# Editing a nanobody against a DUF3052 protein

The surface this nanobody covers is a patch of small, mostly nonpolar side chains on two helices, bordered by strands and loops. It belongs to a DUF3052 domain-containing protein from the Terrabacteria group. None of these binders has been made or tested, and all structures and binding effects are predictions.

The target, possibly one domain of the protein: MADAWKKLMLHKAKRPLALNVPGGDYEKLLGSLPEGSVVETEPTGENGAYDFVHLFVTSVAELEEKGPLALAAIQHDGVLWFSYPKKTSKIKTDINRDAGWKIVRAAGYEAVTQVAIDETWSALRFRPASAIPTLTRSFTND

The starting nanobody: QVQLQESGGGLVQPGGSLRLSCAASGTIYPLIGMGWYRQAPGKERELVASILNGGDKKYAESVEGRFTISRDNVKNTLYLQMNSLKPEDTAMYYCRDRVYDSWGQGTQVTVSS

Predicted complex (target, then binder):
Amino acid sequence: MADAWKKLMLHKAKRPLALNVPGGDYEKLLGSLPEGSVVETEPTGENGAYDFVHLFVTSVAELEEKGPLALAAIQHDGVLWFSYPKKTSKIKTDINRDAGWKIVRAAGYEAVTQVAIDETWSALRFRPASAIPTLTRSFTND
Amino acid sequence: QVQLQESGGGLVQPGGSLRLSCAASGTIYPLIGMGWYRQAPGKERELVASILNGGDKKYAESVEGRFTISRDNVKNTLYLQMNSLKPEDTAMYYCRDRVYDSWGQGTQVTVSS
């Protein structure tokens, strides 16, 4: 069986950070963690300190409020996940796979992979556009 | 929140150079996604160059090869080196933090013979 942390690539992280975790307990949310993993929940304020960052949000407004912290914390081309409520959850949201990601794209990222964490939460991985081998981008005015 | 202040504009002959600066103050993360924009009289504001999280740079086709965007995270300052200036580069130039959607007041660049 695929463990949630394997789909998130958490087992490869040297210094993972999980932000705004539902219920406050990342291990409980995922069901388990890789053996020996210690996941921080409060960033140190040092830019680029974490090779894995996972932020949970329920709305575009919350993403705009908390997203800059996650973007500052992640090292270049580190494993960056944003989680949002699934359409099938009872949580109202204005975020989905294709919508709500303006500030993440403004920082130079594009979505590359979506996985389900559980019945409530999807996770969408972002990478710097320059790190995606097949991506060719013309200049955009915004 | 971030406050931005541009400087370094001025009058220059075609073929000349200028270096614009944008000093940022406020939140420690203002340089995650930055851009230089310009607005010529009677025209819409347009993106000239951007520098994104991790240092990726992009340029408008009209300035590529002539302009260079850079940043100094120690000074919290964004730069635009403008070489081989042309009359069509005449505009008010604005610094923008794209993540916080904050704008500077602008600095005028005028290129005339």

Numbering runs sequentially along each chain rather than following an antibody scheme. Every edit is to the binder, and each mutant is built on and compared with the best design so far.

## 1. What does Arg98→Ala do?

Predicted binding is reduced. The binder's CDR3 arginine lies against target Ala106, and with alanine there is no reliable model of the complex. The short side chain may simply lack the reach.

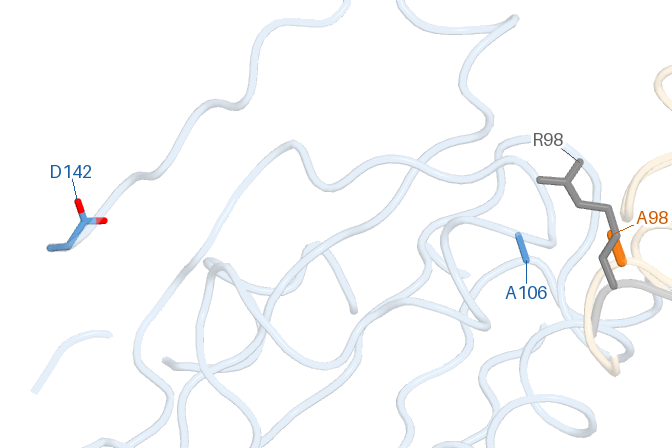
Arg98→Ala near Ala106 and Asp142, with the old side chain gray, the new one orange and target residues blue. The close-ups each come from a single predicted structure, whose polar contacts are dashed; only those that persist from model to model count as bonds in the text.

## 2. How does Tyr29→Arg + Ile32→Val + Arg96→Met fare?

It ranks lower, with its placement uncertain. In CDR1, Tyr29 covers target Asn47, Leu69 and Ala72, while Ile32 meets Leu71. Adding charge and trimming a side chain could weaken that packing, though CDR3's Arg96, which grazes target Asp142, changes too.

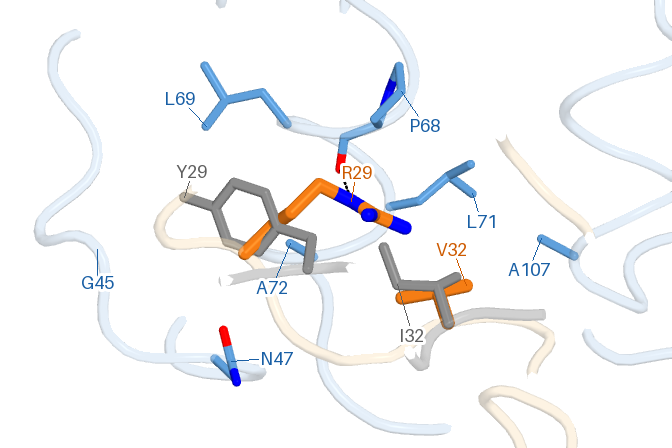
Ile32→Val and Tyr29→Arg beside target Asn47, Leu69, Leu71 and Ala72.

## 3. What comes of Ile32→Phe + Leu52→Ile + Gly54→Thr?

This mutant is inferior by the score and has no dependable pose. CDR2's Leu52 normally rests on target Ala107 and Gly108, with Gly54 brushing His76. Branching differently at 52 or adding a ring at 32 might spoil the fit.

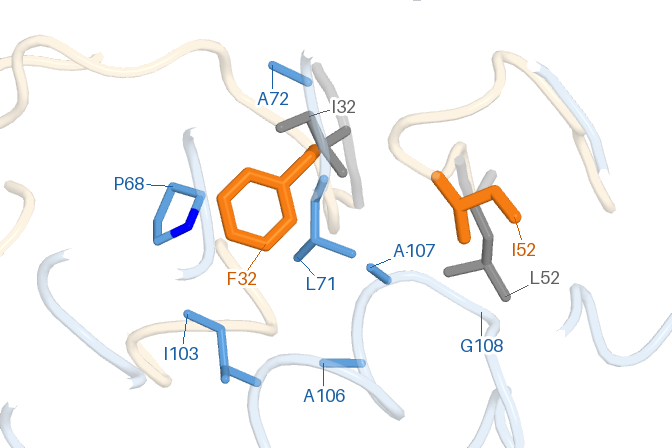
Ile32→Phe and Leu52→Ile near target Leu71, Ala107 and Gly108.

## 4. And Lys58→Glu + Arg98→Ile + Val99→Tyr?

Predicted binding drops, and the docking becomes doubtful. Lys58 leans on target Phe139, and Val99 sits against Pro68 and Ala107. Tyrosine may be too large there, but the mutant also loses positive charge at 58 and 98.

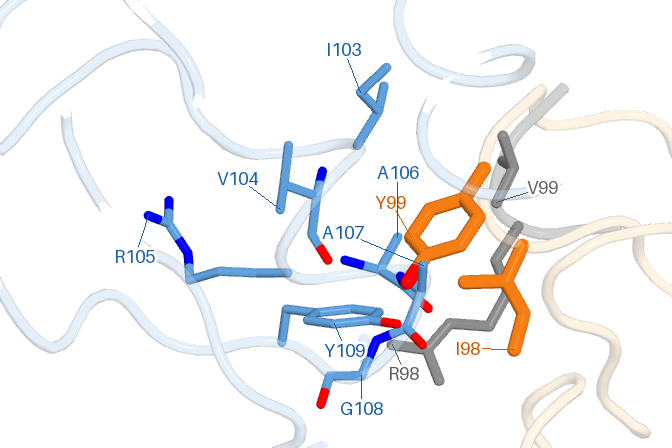
Val99→Tyr and Arg98→Ile, laid onto the earlier pose, near target Ala106 and Ala107.

## 5. Where does Tyr29→Gly + Asp56→Asn + Tyr59→Asn rank?

It ranks lower, without a trustworthy complex. Glycine removes the ring at 29, and asparagine neutralizes Asp56, which hydrogen-bonds to target Ser130. Either could matter more than replacing Tyr59, which only skims target Phe139.

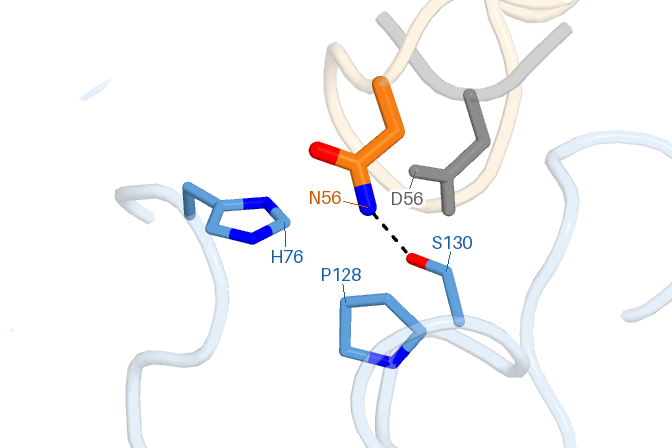
Asp56→Asn beside target His76, Pro128 and Ser130.

## 6. What happens with Tyr29→Trp + Gly54→Thr + Tyr59→Trp?

The result is inferior by the score. All three edits add bulk, at 29 over target Leu69 and Ala72 and elsewhere at glancing contacts. The pose is too uncertain to show whether any causes crowding.

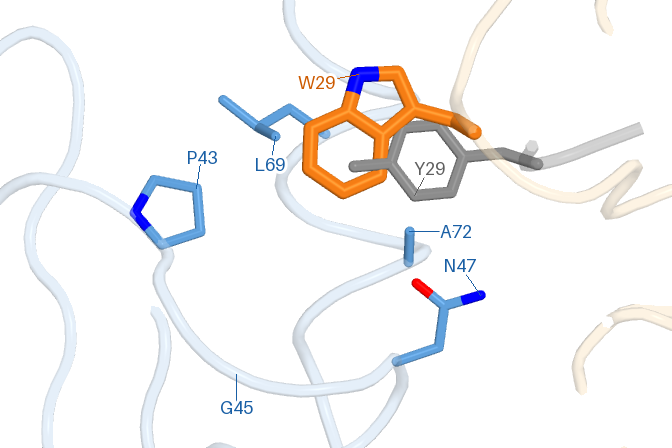
Tyr29→Trp near target Asn47, Leu69 and Ala72.

## 7. What is the effect of Asn53→Trp?

Predicted binding is reduced, and no convincing pose emerges. CDR2's Asn53 hydrogen-bonds to target Tyr109 and the Leu71 backbone, while its own backbone pairs with that of Ala107. Tryptophan probably cannot reproduce the small amide's bonds in that space.

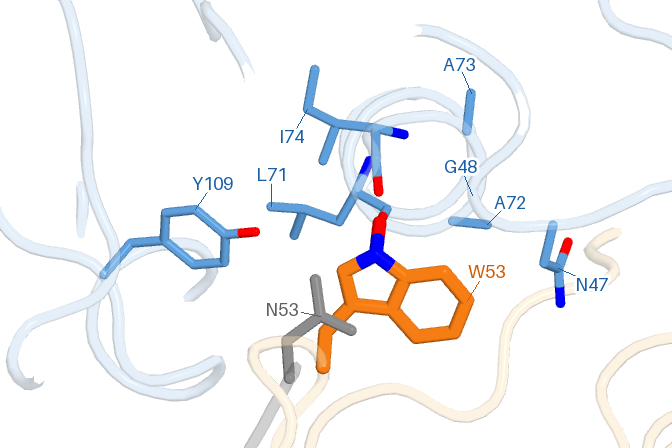
Asn53→Trp among target Leu71, Ile74 and Tyr109.

## 8. How about Tyr29→Lys + Asn53→Trp + Arg98→Lys?

This one ranks lower and cannot be placed with confidence. Tryptophan at 53 is already costly alone, so we learn little about either lysine.

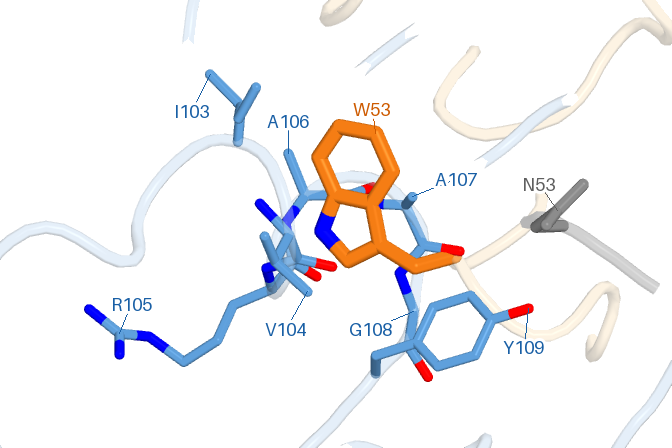
Asn53→Trp, laid onto the earlier pose, near target Ala107 and Tyr109.

## 9. What follows from Tyr29→Met + Ile32→Asp + Gly33→Thr?

Predicted binding falls, leaving the pose unresolved. Aspartate would bring a charge against nonpolar target Leu71, a plausible penalty. The mutant also loses the ring at 29 and enlarges Gly33, which lies close to target Ala106 and Ala107.

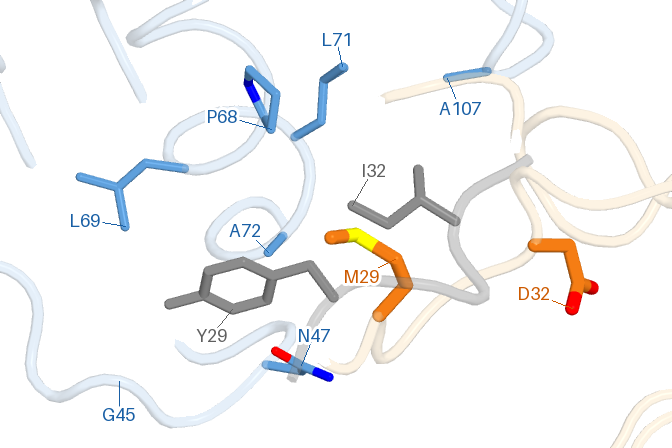
Tyr29→Met and Ile32→Asp, laid onto the earlier pose, near target Leu69, Leu71 and Ala72.

## 10. How does Gly33→Ala + Leu52→Arg + Gly54→Leu compare?

It is inferior by the score, with no settled binding mode. Target Ala107 and Gly108 offer arginine no opposite charge, which may make it a poor substitute for Leu52. The two lost glycines could also contribute.

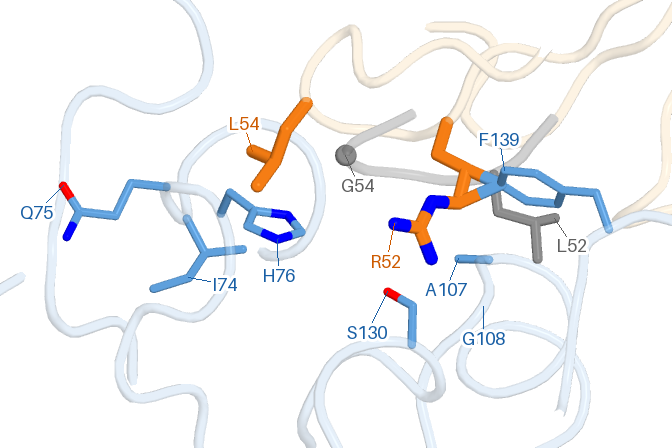
Leu52→Arg and Gly54→Leu near target His76, Ala107 and Gly108.

## 11. What about Ile28→Leu + Leu52→Gln + Arg98→Val?

The mutant ranks lower, and its modelled position is unreliable. Ile28 hardly reaches target Asn47, so a polar group at 52 or a shortened side chain at 98 seems the likelier cause.

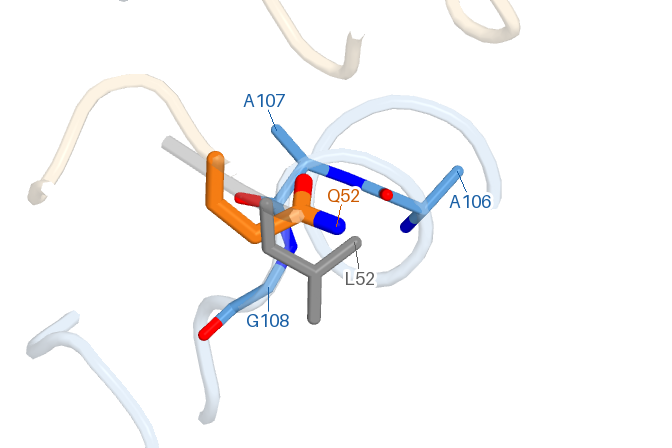
Leu52→Gln beside target Ala106, Ala107 and Gly108.

## 12. What does Ile32→Leu change?

Predicted binding is greatly improved, making this the best design so far. Isoleucine packs only against target Leu71, whereas leucine also reaches Pro68 and Ala72. Nearby, binder Arg98 gains a hydrogen bond to the Ala106 backbone, and Val99 now touches Ala106 too.

The two side chains are isomers, so shape is the likely explanation. Leucine branches one carbon farther from the backbone, which appears to spread it better across this helix. Leu32 is carried forward.

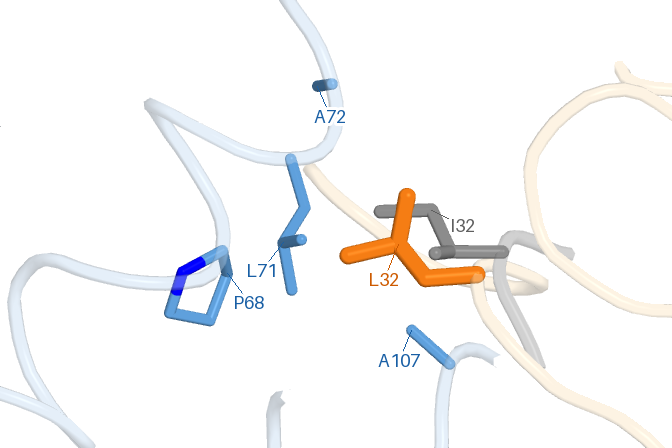
Ile32→Leu against target Pro68, Leu71 and Ala72.

## 13. Where does Arg98→Thr land?

It ranks far lower. In the Leu32 design, Arg98 hydrogen-bonds to target Asp142 and the backbone of Ala106. Threonine is short and uncharged, probably a poor stand-in, and the complex is no longer modelled reliably.

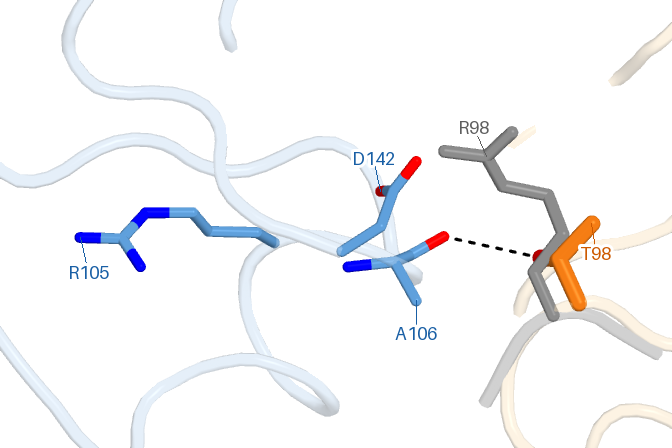
Arg98→Thr near target Arg105, Ala106 and Asp142.

## 14. And Arg98→Glu?

Predicted binding is sharply reduced. Glutamate loses arginine's hydrogen bonds and only grazes target Ala106, and a new backbone bond from binder Gly54 to target His76 does not compensate. A negative charge near target Asp142 is probably unwelcome.

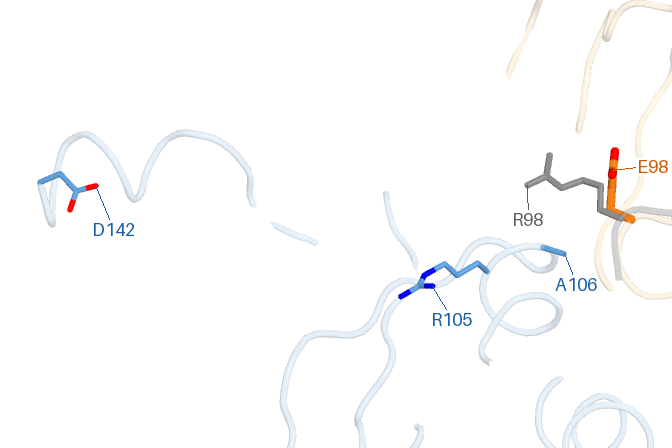
Arg98→Glu beside target Arg105, Ala106 and Asp142.

## 15. How does Asn53→Ala do?

It is far inferior by the score. Alanine keeps the backbone bond and packing with target Ala107, but loses the bonds to Leu71 and Tyr109 and the packing on Tyr109. With larger and smaller replacements both losing, the amide itself seems to matter.

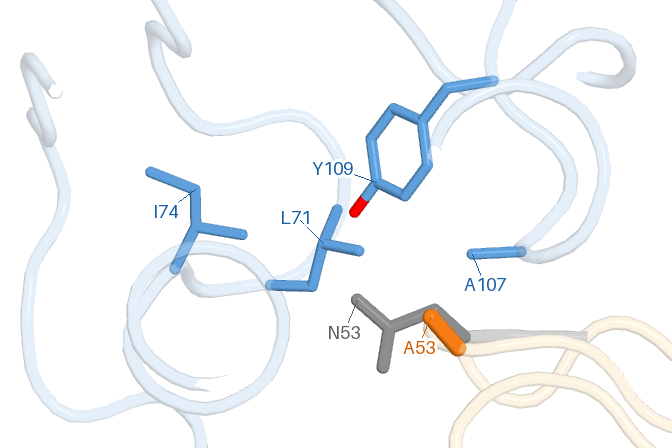
Asn53→Ala among target Leu71, Ala107 and Tyr109.

## 16. What results from Gly33→Ala + Asp56→Glu + Arg98→Tyr?

The mutant ranks much lower. Ala33 now packs against target Ala107, and Glu56 keeps the Ser130 bond while adding contact. However, Tyr98 rests on Ala106 without arginine's hydrogen bonds, and binder Leu52 and Val99 lose their packing on Ala107 and Ala106, respectively. Those losses apparently outweigh the gains.

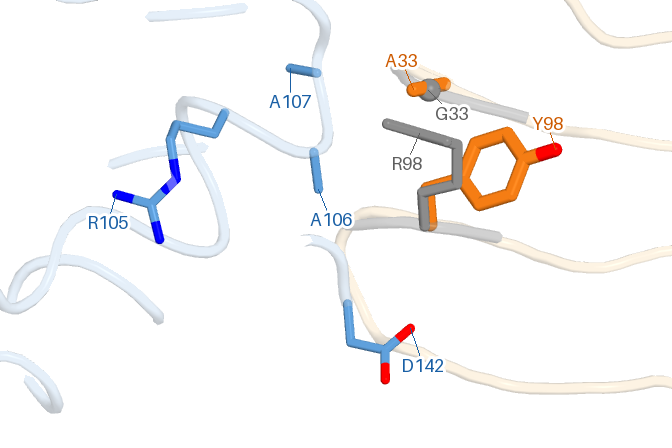
Arg98→Tyr and Gly33→Ala near target Ala106, Ala107 and Asp142.

## 17. How does Gly54→Thr + Arg98→Lys + Tyr100→Phe turn out?

Predicted binding is improved, and all three edits are kept. Where glycine only brushes target His76, Thr54 bonds to it through the backbone and packs on Gly108, Tyr109 and Pro128. Phe100 keeps tyrosine's contact with target Pro68. Lys98 gives up arginine's hydrogen bonds and just skims Ala106 and Asn141, but stays long and positive.

Thr54 makes the most visible gain, yet cannot take sole credit: it is never tested alone and also appears in losing mutants 3 and 6.

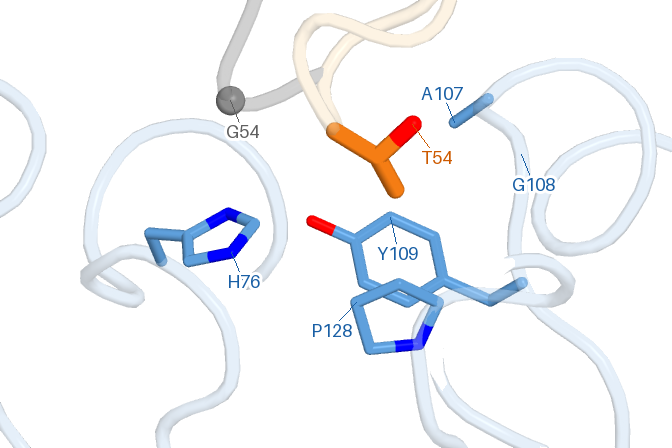
Gly54→Thr beside target His76, Gly108, Tyr109 and Pro128.

## What does this target want?

The best design overall is mutant 17, carrying Ile32→Leu + Gly54→Thr + Arg98→Lys + Tyr100→Phe. It ranks far higher than the start, with a confidently predicted interface.

Its sequence: QVQLQESGGGLVQPGGSLRLSCAASGTIYPLLGMGWYRQAPGKERELVASILNTGDKKYAESVEGRFTISRDNVKNTLYLQMNSLKPEDTAMYYCRDKVFDSWGQGTQVTVSS

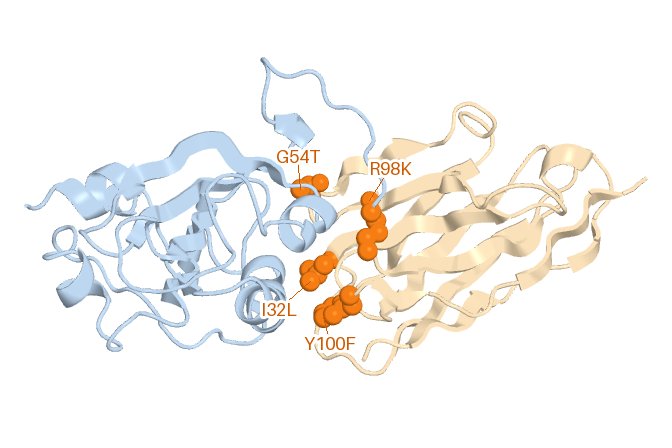
The final complex, with the target pale blue, the binder pale orange and side chains that differ from the start as orange spheres.

The predictions favor well-fitted nonpolar side chains over the target's helices. Binder Leu32, across Pro68, Leu71 and Ala72, is the clearest case. Around it, Tyr29 covers Pro68 and Leu69, Pro30 meets Asn47 and Ala72, and Phe100 rests on Pro68. Leu52 and Val99 cover the stretch from Ala106 to Gly108.

Among polar contacts, they favor Asn53 for its bonds to target Tyr109 and the Leu71 backbone. The best design also sets Thr54 by His76, Asp56 by Ser130, Lys58 on Phe139 and Arg96 by Asp142. Position 98 appears to prefer a long, positive side chain, even without hydrogen bonds.

The predictions argue against alanine or tryptophan at 53, and against short or acidic residues at 98. Replacing Tyr29 or Leu52, or putting a charge at 32, also looks unfavorable, though that evidence comes only from combined edits.